Biochemist: How does an antibody grip a surface where acidic and basic side chains crowd together among exposed backbone and a few aromatic rings? That is the problem posed by this NUDIX domain-containing protein from Enterococcus gallinarum.

The target sequence is: MDEKLYFSYVVIITKYKGKYLFVKHKDRETFEIPGGKIDPGETAYEAAKRELFEETGALLFSVQKIFYYEVSTSSKTDYGIVFVSDITKKGMS

The starting antibody Fv is: VH: EVQLVESGGGLVQPGGSLRLSCAASGFSIISRYIHWVRQAPGKGLEWVARITPYLGTINYADSVKGRFTISADTSKNTAYLQMNSLRAEDTAVYYCARYSDDPYNTAIAYWGQGTLVTVSS VL: DIQMTQSPSSLSASVGDRVTITCRASQDIRYLLAWYQQKPGKAPKLLIYSADILQSGVPSRFSGSGSGTDFTLTISSLQPEDFATYYCQQEVGVPLTFGQGTKVEIK

Structural biologist: Every structure and outcome here is computed, and none has been checked by experiment. Numbering runs sequentially along each chain.

Biochemist: The first step is light-chain Val92Tyr, in CDR-L3, where valine grazes target Pro40 and Gly41. What does it do to the interaction?

Structural biologist: It is predicted to tighten it. Tyrosine brushes target Tyr6 and Pro40, and light-chain Val94 settles against Pro40. The longer reach may help, though these contacts are light. This becomes the current lead.

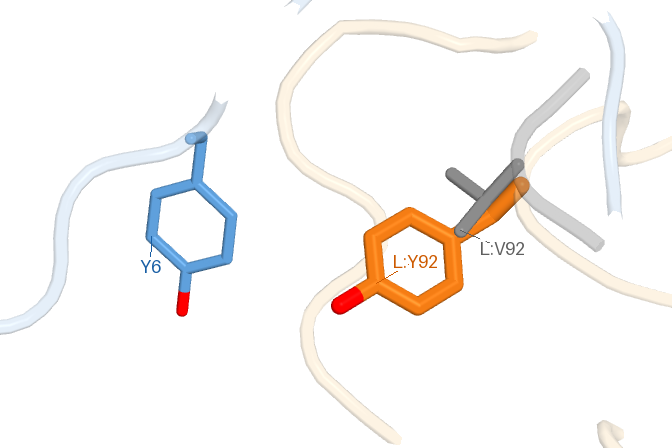
Light-chain Val92Tyr near target Tyr6, with the old side chain gray, the new one orange and target residues blue. These views use one predicted model apiece and draw its polar contacts as dashes; some don't hold up in repeat predictions, and the text doesn't count them.

Biochemist: Next is heavy-chain Tyr33Gly/Pro103Met. Tyr33, in CDR-H1, lies against target Asp39 and hydrogen-bonds to Glu42. Pro103, in CDR-H3, rests on target His25 and pairs backbones with Lys37. Does this variant bind more tightly?

Structural biologist: No, less tightly, by prediction. Glycine makes no steady contact, methionine only skims target Arg28 and Lys37, and heavy-chain Tyr104 leaves target Gly35 and Gly36. Either mutation could be responsible.

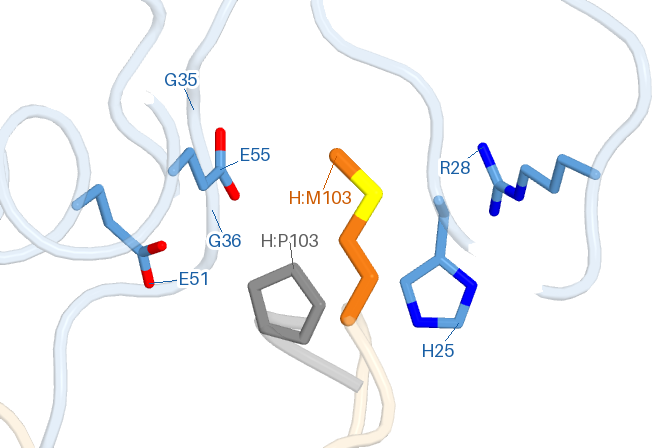
Heavy-chain Pro103Met with target His25, Arg28, Gly35 and Gly36.

Biochemist: True or false: heavy-chain Tyr33Arg, replacing that same ring beside target Asp39 and Glu42, would favor binding.

Structural biologist: False; predicted binding is about the same. Arginine forms salt bridges with target Asp39 and Glu54 but sits near the positive target Arg50, while heavy-chain Arg32 loses its own bridge to Glu54. Gains and losses seem to cancel.

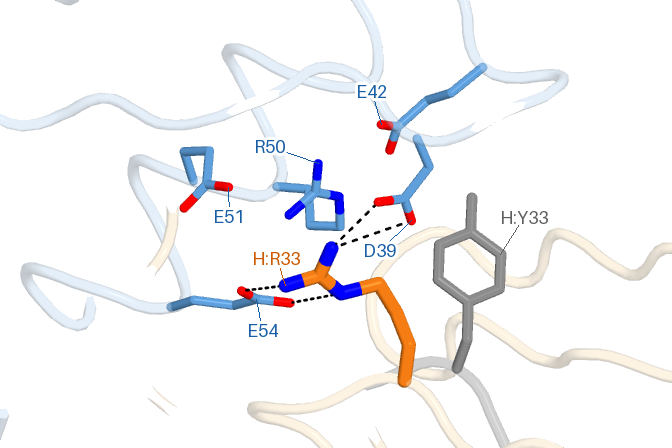
Heavy-chain Tyr33Arg with target Asp39, Glu42, Arg50 and Glu54.

Biochemist: Heavy-chain Tyr104 lies against target Tyr9, Gly35 and Gly36, hydrogen-bonding to the Gly36 backbone. Is Tyr104Asn an improvement?

Structural biologist: No, a predicted regression. Asparagine only grazes target Tyr9, Arg28 and Lys37. Glycines leave backbone exposed for a broad ring to cover, and a short amide probably cannot do that job.

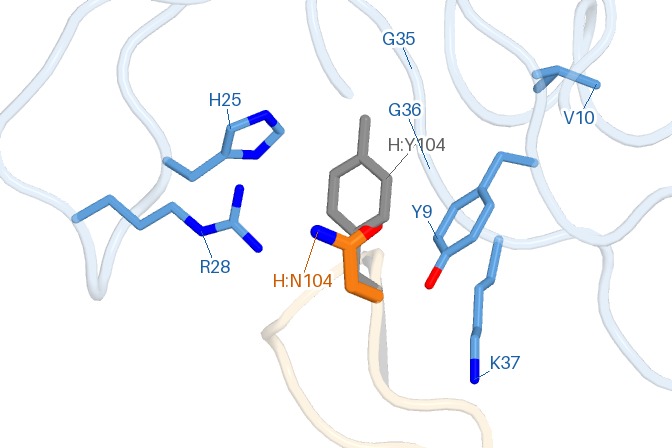
Heavy-chain Tyr104Asn with target Tyr9, Gly35, Gly36 and Lys37.

Biochemist: Light-chain Ser50, in CDR-L2, hydrogen-bonds to target Lys37 and, through its backbone, to Lys76. How would Ser50Asn fare?

Structural biologist: Likely on par with the current lead. Asparagine keeps both bonds, so either small polar residue seems to serve.

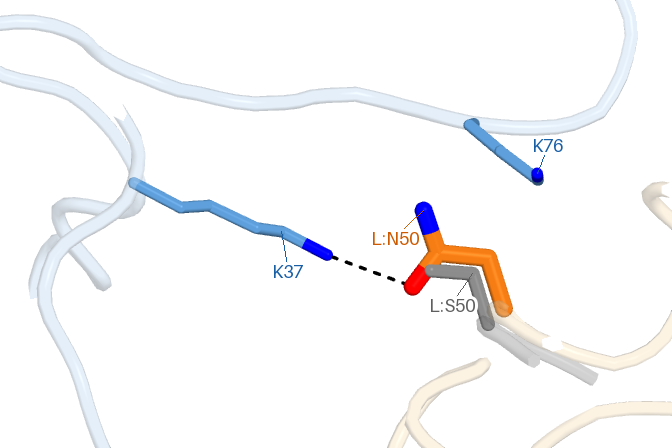
Light-chain Ser50Asn with target Lys37 and Lys76.

Biochemist: Now heavy-chain Tyr54Asp with light-chain Tyr31His. Tyr54, in CDR-H2, lies on the target helix at Lys49, Arg50 and Phe53. Tyr31, in CDR-L1, contacts target Lys76 and hydrogen-bonds to Ser8 and Asp78. Stronger or weaker?

Structural biologist: Far weaker, the prediction suggests. No reliable bound arrangement emerges, so there are no new contacts to describe. Changing aromatic supports on both chains may be too much, but I cannot apportion the blame.

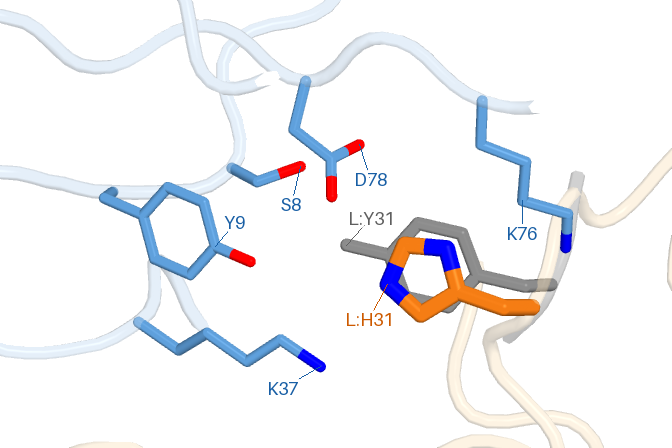
Light-chain Tyr31His with target Ser8, Lys76 and Asp78.

Biochemist: Light-chain Tyr31Phe removes only the hydroxyl from that ring beside target Ser8, Lys76 and Asp78. What happens to the interaction?

Structural biologist: It loosens in the model. Phenylalanine still packs against Lys76 and Asp78, but the hydrogen bonds are gone, suggesting that this polar patch prefers a ring with a polar tip.

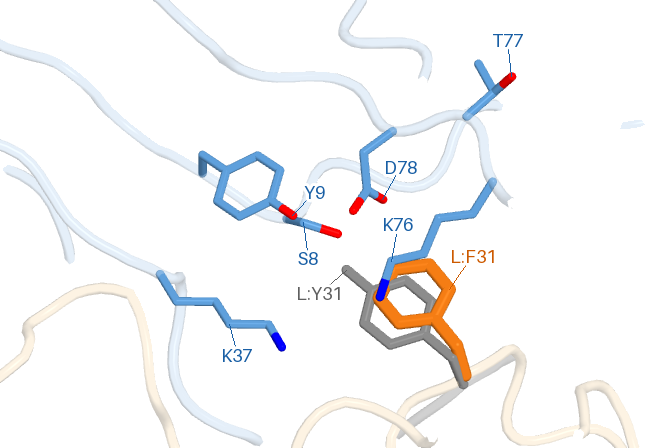
Light-chain Tyr31Phe with target Ser8, Lys76 and Asp78.

Biochemist: Take heavy-chain Tyr54Phe/Pro103Ser, changing the ring on the target helix and the proline against target His25 and Lys37. Is binding tighter?

Structural biologist: No, it is predicted to be less tight. Phenylalanine keeps the helix contacts, while serine keeps the backbone pairing and adds hydrogen bonds to target Glu55 and the Gly35 backbone. These contacts do not explain the decline.

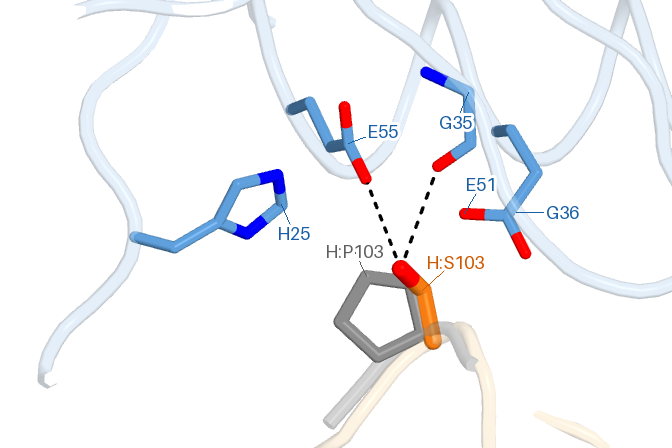
Heavy-chain Pro103Ser with target His25, Gly35 and Glu55.

Biochemist: Heavy-chain Asp102 skims target Asp27, and light-chain Tyr92 brushes target Tyr6 and Pro40. True or false: heavy-chain Asp102Gln with light-chain Tyr92Leu would favor binding.

Structural biologist: False; the pair is predicted to disfavor it. Glutamine grazes target Lys37, and leucine grazes Pro40 and Gly41 without reaching Tyr6. Heavy-chain Pro103 and Tyr104 lose their hydrogen bonds to the target backbone, a plausible cost that I cannot assign to either mutation.

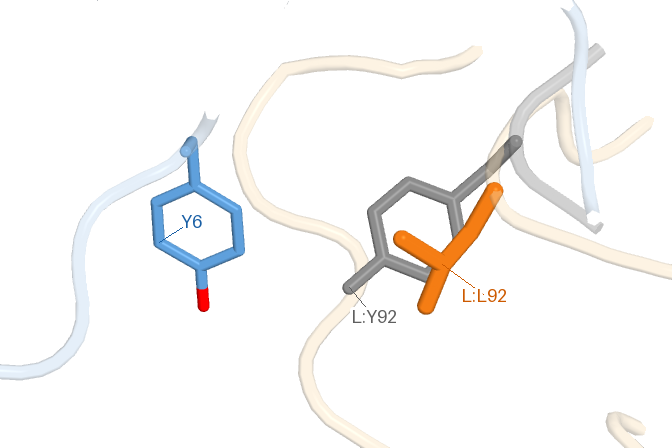
Light-chain Tyr92Leu near target Tyr6.

Biochemist: Light-chain Leu32, in CDR-L1, makes only glancing contact with target Lys37. Is Leu32Arg an improvement?

Structural biologist: Yes, a predicted improvement. Arginine packs along Lys37 and hydrogen-bonds to the backbone of target Ile38, while light-chain Tyr92 closes onto target Tyr6. Reaching that backbone apparently outweighs having like charges nearby. The current lead now carries Val92Tyr/Leu32Arg in its light chain.

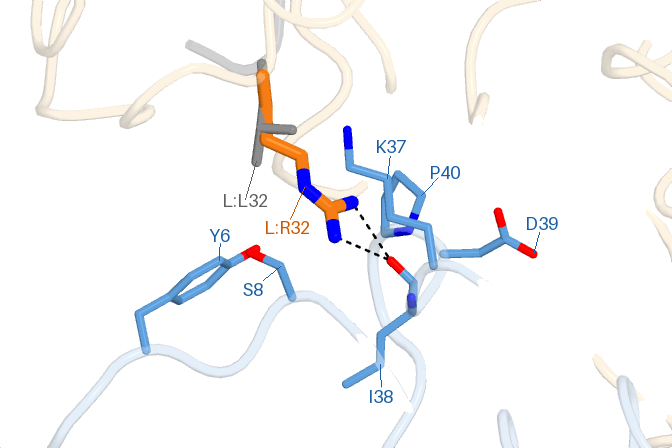
Light-chain Leu32Arg with target Tyr6, Lys37 and Ile38.

Biochemist: How would heavy-chain Thr106Gln with light-chain Arg32Met fare? Thr106, in CDR-H3, rests on target Lys37 and Asp39, and Arg32 has the contacts you just described.

Structural biologist: Likely worse than the current lead. Glutamine keeps Lys37 and hydrogen-bonds to Asp39, but methionine lies against target Tyr6 with no bond to Ile38, and light-chain Leu96 loses target Pro40. The missing backbone bond is a suspect, though the mutations are not separated.

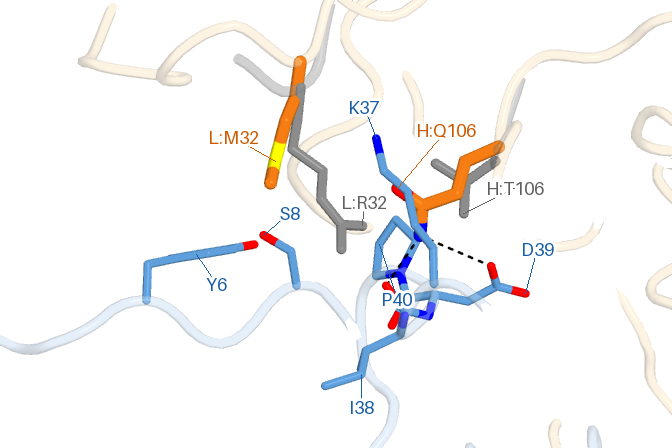
Heavy-chain Thr106Gln and light-chain Arg32Met with target Tyr6, Lys37, Ile38 and Asp39.

Biochemist: Heavy-chain Asp101, in CDR-H3, forms a salt bridge with target Lys26. Is Asp101Gly a stronger or weaker candidate?

Structural biologist: Neither; it is modelled as equivalent. Glycine holds no steady contact, while heavy-chain Tyr99 gains a hydrogen bond to target Glu54. The bridge may be worth little, or its loss may be offset.

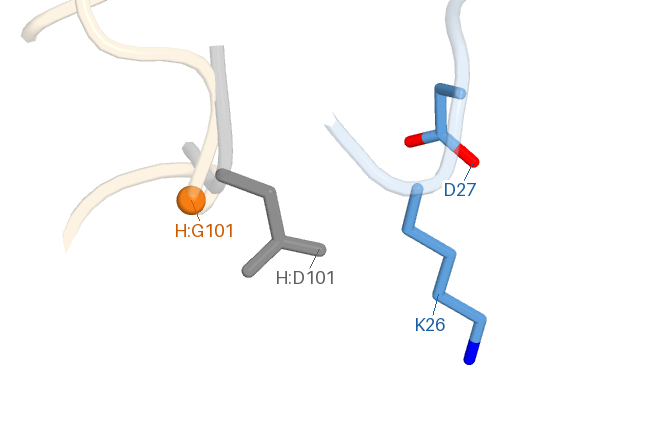
Heavy-chain Asp101Gly with target Lys26 and Asp27.

Biochemist: Light-chain Glu91, in CDR-L3, just brushes target Lys37 and Pro40. What does Glu91Leu do?

Structural biologist: Nothing notable; the predicted interaction holds. Leucine merely grazes Pro40, so the acid seems to contribute little in this lead.

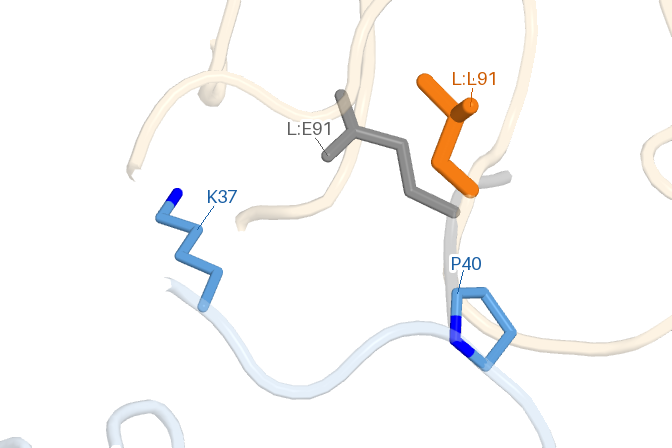
Light-chain Glu91Leu with target Lys37 and Pro40.

Biochemist: Does heavy-chain Pro103Ser alone, replacing the proline against target His25 and Lys37, bind more tightly?

Structural biologist: No, about as tightly, by prediction. Serine preserves the backbone pairing and hydrogen-bonds to target His25, Glu55 and the Gly35 backbone, perhaps only repaying the cost of shedding water. That casts suspicion on heavy-chain Tyr54Phe in the earlier pair, although the lead has since changed.

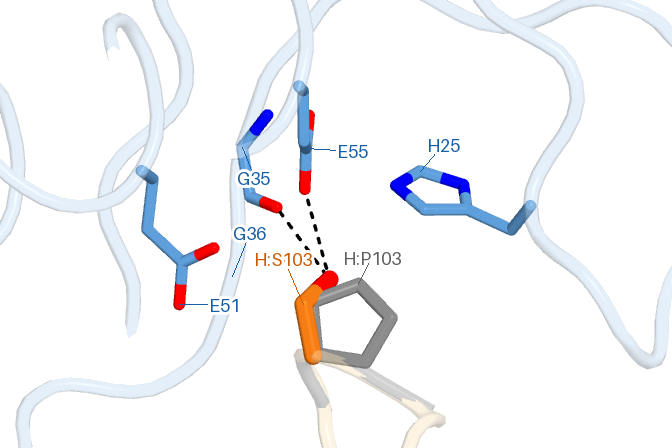
Heavy-chain Pro103Ser with target His25, Gly35 and Glu55.

Biochemist: True or false: light-chain Glu91Ser, shortening that acid near target Lys37 and Pro40, would favor binding.

Structural biologist: False; predicted binding is essentially unaffected. Serine grazes Pro40. Light-chain Arg32 withdraws from Lys37 while heavy-chain Tyr99 and Asn105 engage it, so the neighbors seem to compensate.

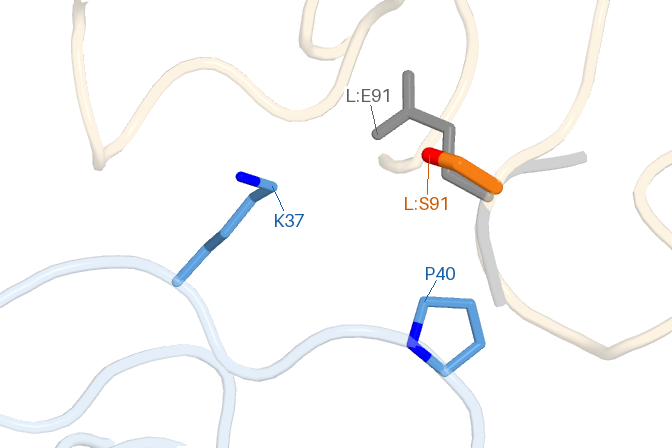
Light-chain Glu91Ser with target Lys37 and Pro40.

Biochemist: Consider heavy-chain Tyr33Arg with light-chain Leu96Phe. Tyr33 now touches target Asp39, Glu42 and Arg50, and Leu96, in CDR-L3, rests on target Pro40. Is this an improvement?

Structural biologist: Yes, the prediction improves, and both mutations join the current lead. Arginine bridges target Asp39, Glu51 and Glu54 despite the nearby target Arg50, and phenylalanine packs against Pro40. Heavy-chain Arg50 and Tyr99 also bond to Asp39. Tyr33Arg alone was neutral in an earlier lead and Leu96Phe never appears alone, so the gain may need the combination.

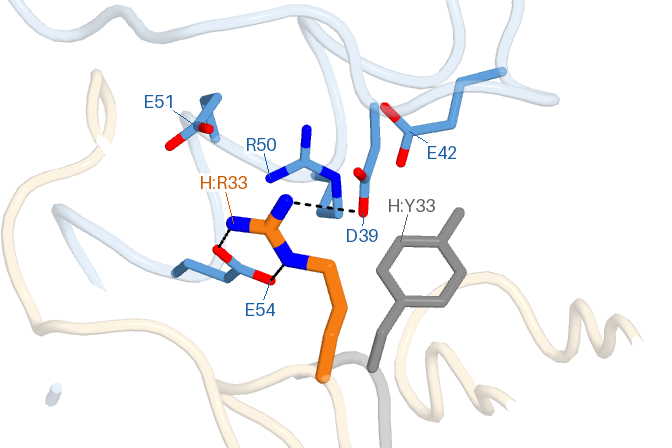
Heavy-chain Tyr33Arg with target Asp39, Arg50, Glu51 and Glu54.

Biochemist: Heavy-chain Arg32, in CDR-H1, now only skims target Glu54. How would Arg32Leu fare?

Structural biologist: Likely worse than the current lead. Leucine skims Glu54 too, but salt bridges disappear between heavy-chain Arg33 and target Glu51, and between light-chain Glu91 and target Lys37. Arg32 may support the interface indirectly.

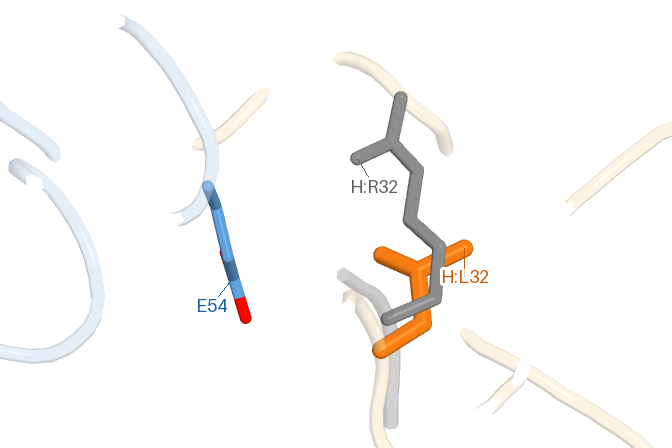
Heavy-chain Arg32Leu near target Glu54.

Biochemist: Which design comes out best overall?

Structural biologist: The one with heavy-chain Tyr33Arg and light-chain Leu32Arg/Val92Tyr/Leu96Phe. It is predicted to bind far better than the start, with a confidently modelled interface.

Its sequence is: VH: EVQLVESGGGLVQPGGSLRLSCAASGFSIISRRIHWVRQAPGKGLEWVARITPYLGTINYADSVKGRFTISADTSKNTAYLQMNSLRAEDTAVYYCARYSDDPYNTAIAYWGQGTLVTVSS VL: DIQMTQSPSSLSASVGDRVTITCRASQDIRYRLAWYQQKPGKAPKLLIYSADILQSGVPSRFSGSGSGTDFTLTISSLQPEDFATYYCQQEYGVPFTFGQGTKVEIK

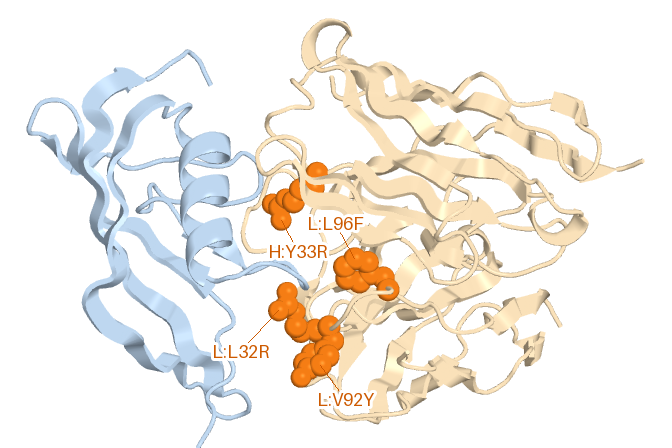
The whole final complex, with the target pale blue, the binder pale orange and side chains that differ from the start as orange spheres.

Biochemist: So what does this target want from a binder?

Structural biologist: The predictions favor aromatic rings combined with hydrogen bonds to exposed backbone. In the heavy chain, that means Tyr104 over target Gly35 and Gly36, proline or serine at 103 pairing with target Lys37, and probably Tyr54 on the helix. In the light chain, it means Tyr31 beside target Asp78, Tyr92 reaching target Tyr6, and Arg32 reaching the target Ile38 backbone. They also favor heavy-chain Arg33 among target Asp39, Glu51 and Glu54 when accompanied by light-chain Phe96 on target Pro40.

Heavy-chain 101 and light-chain 50 and 91 tolerate the changes tried, although Glu91 gains a salt bridge in the final design. The predictions argue against shrinking heavy-chain Tyr104, removing the hydroxyl of light-chain Tyr31, or swapping heavy-chain Arg32 for leucine, however slight its direct contact looks.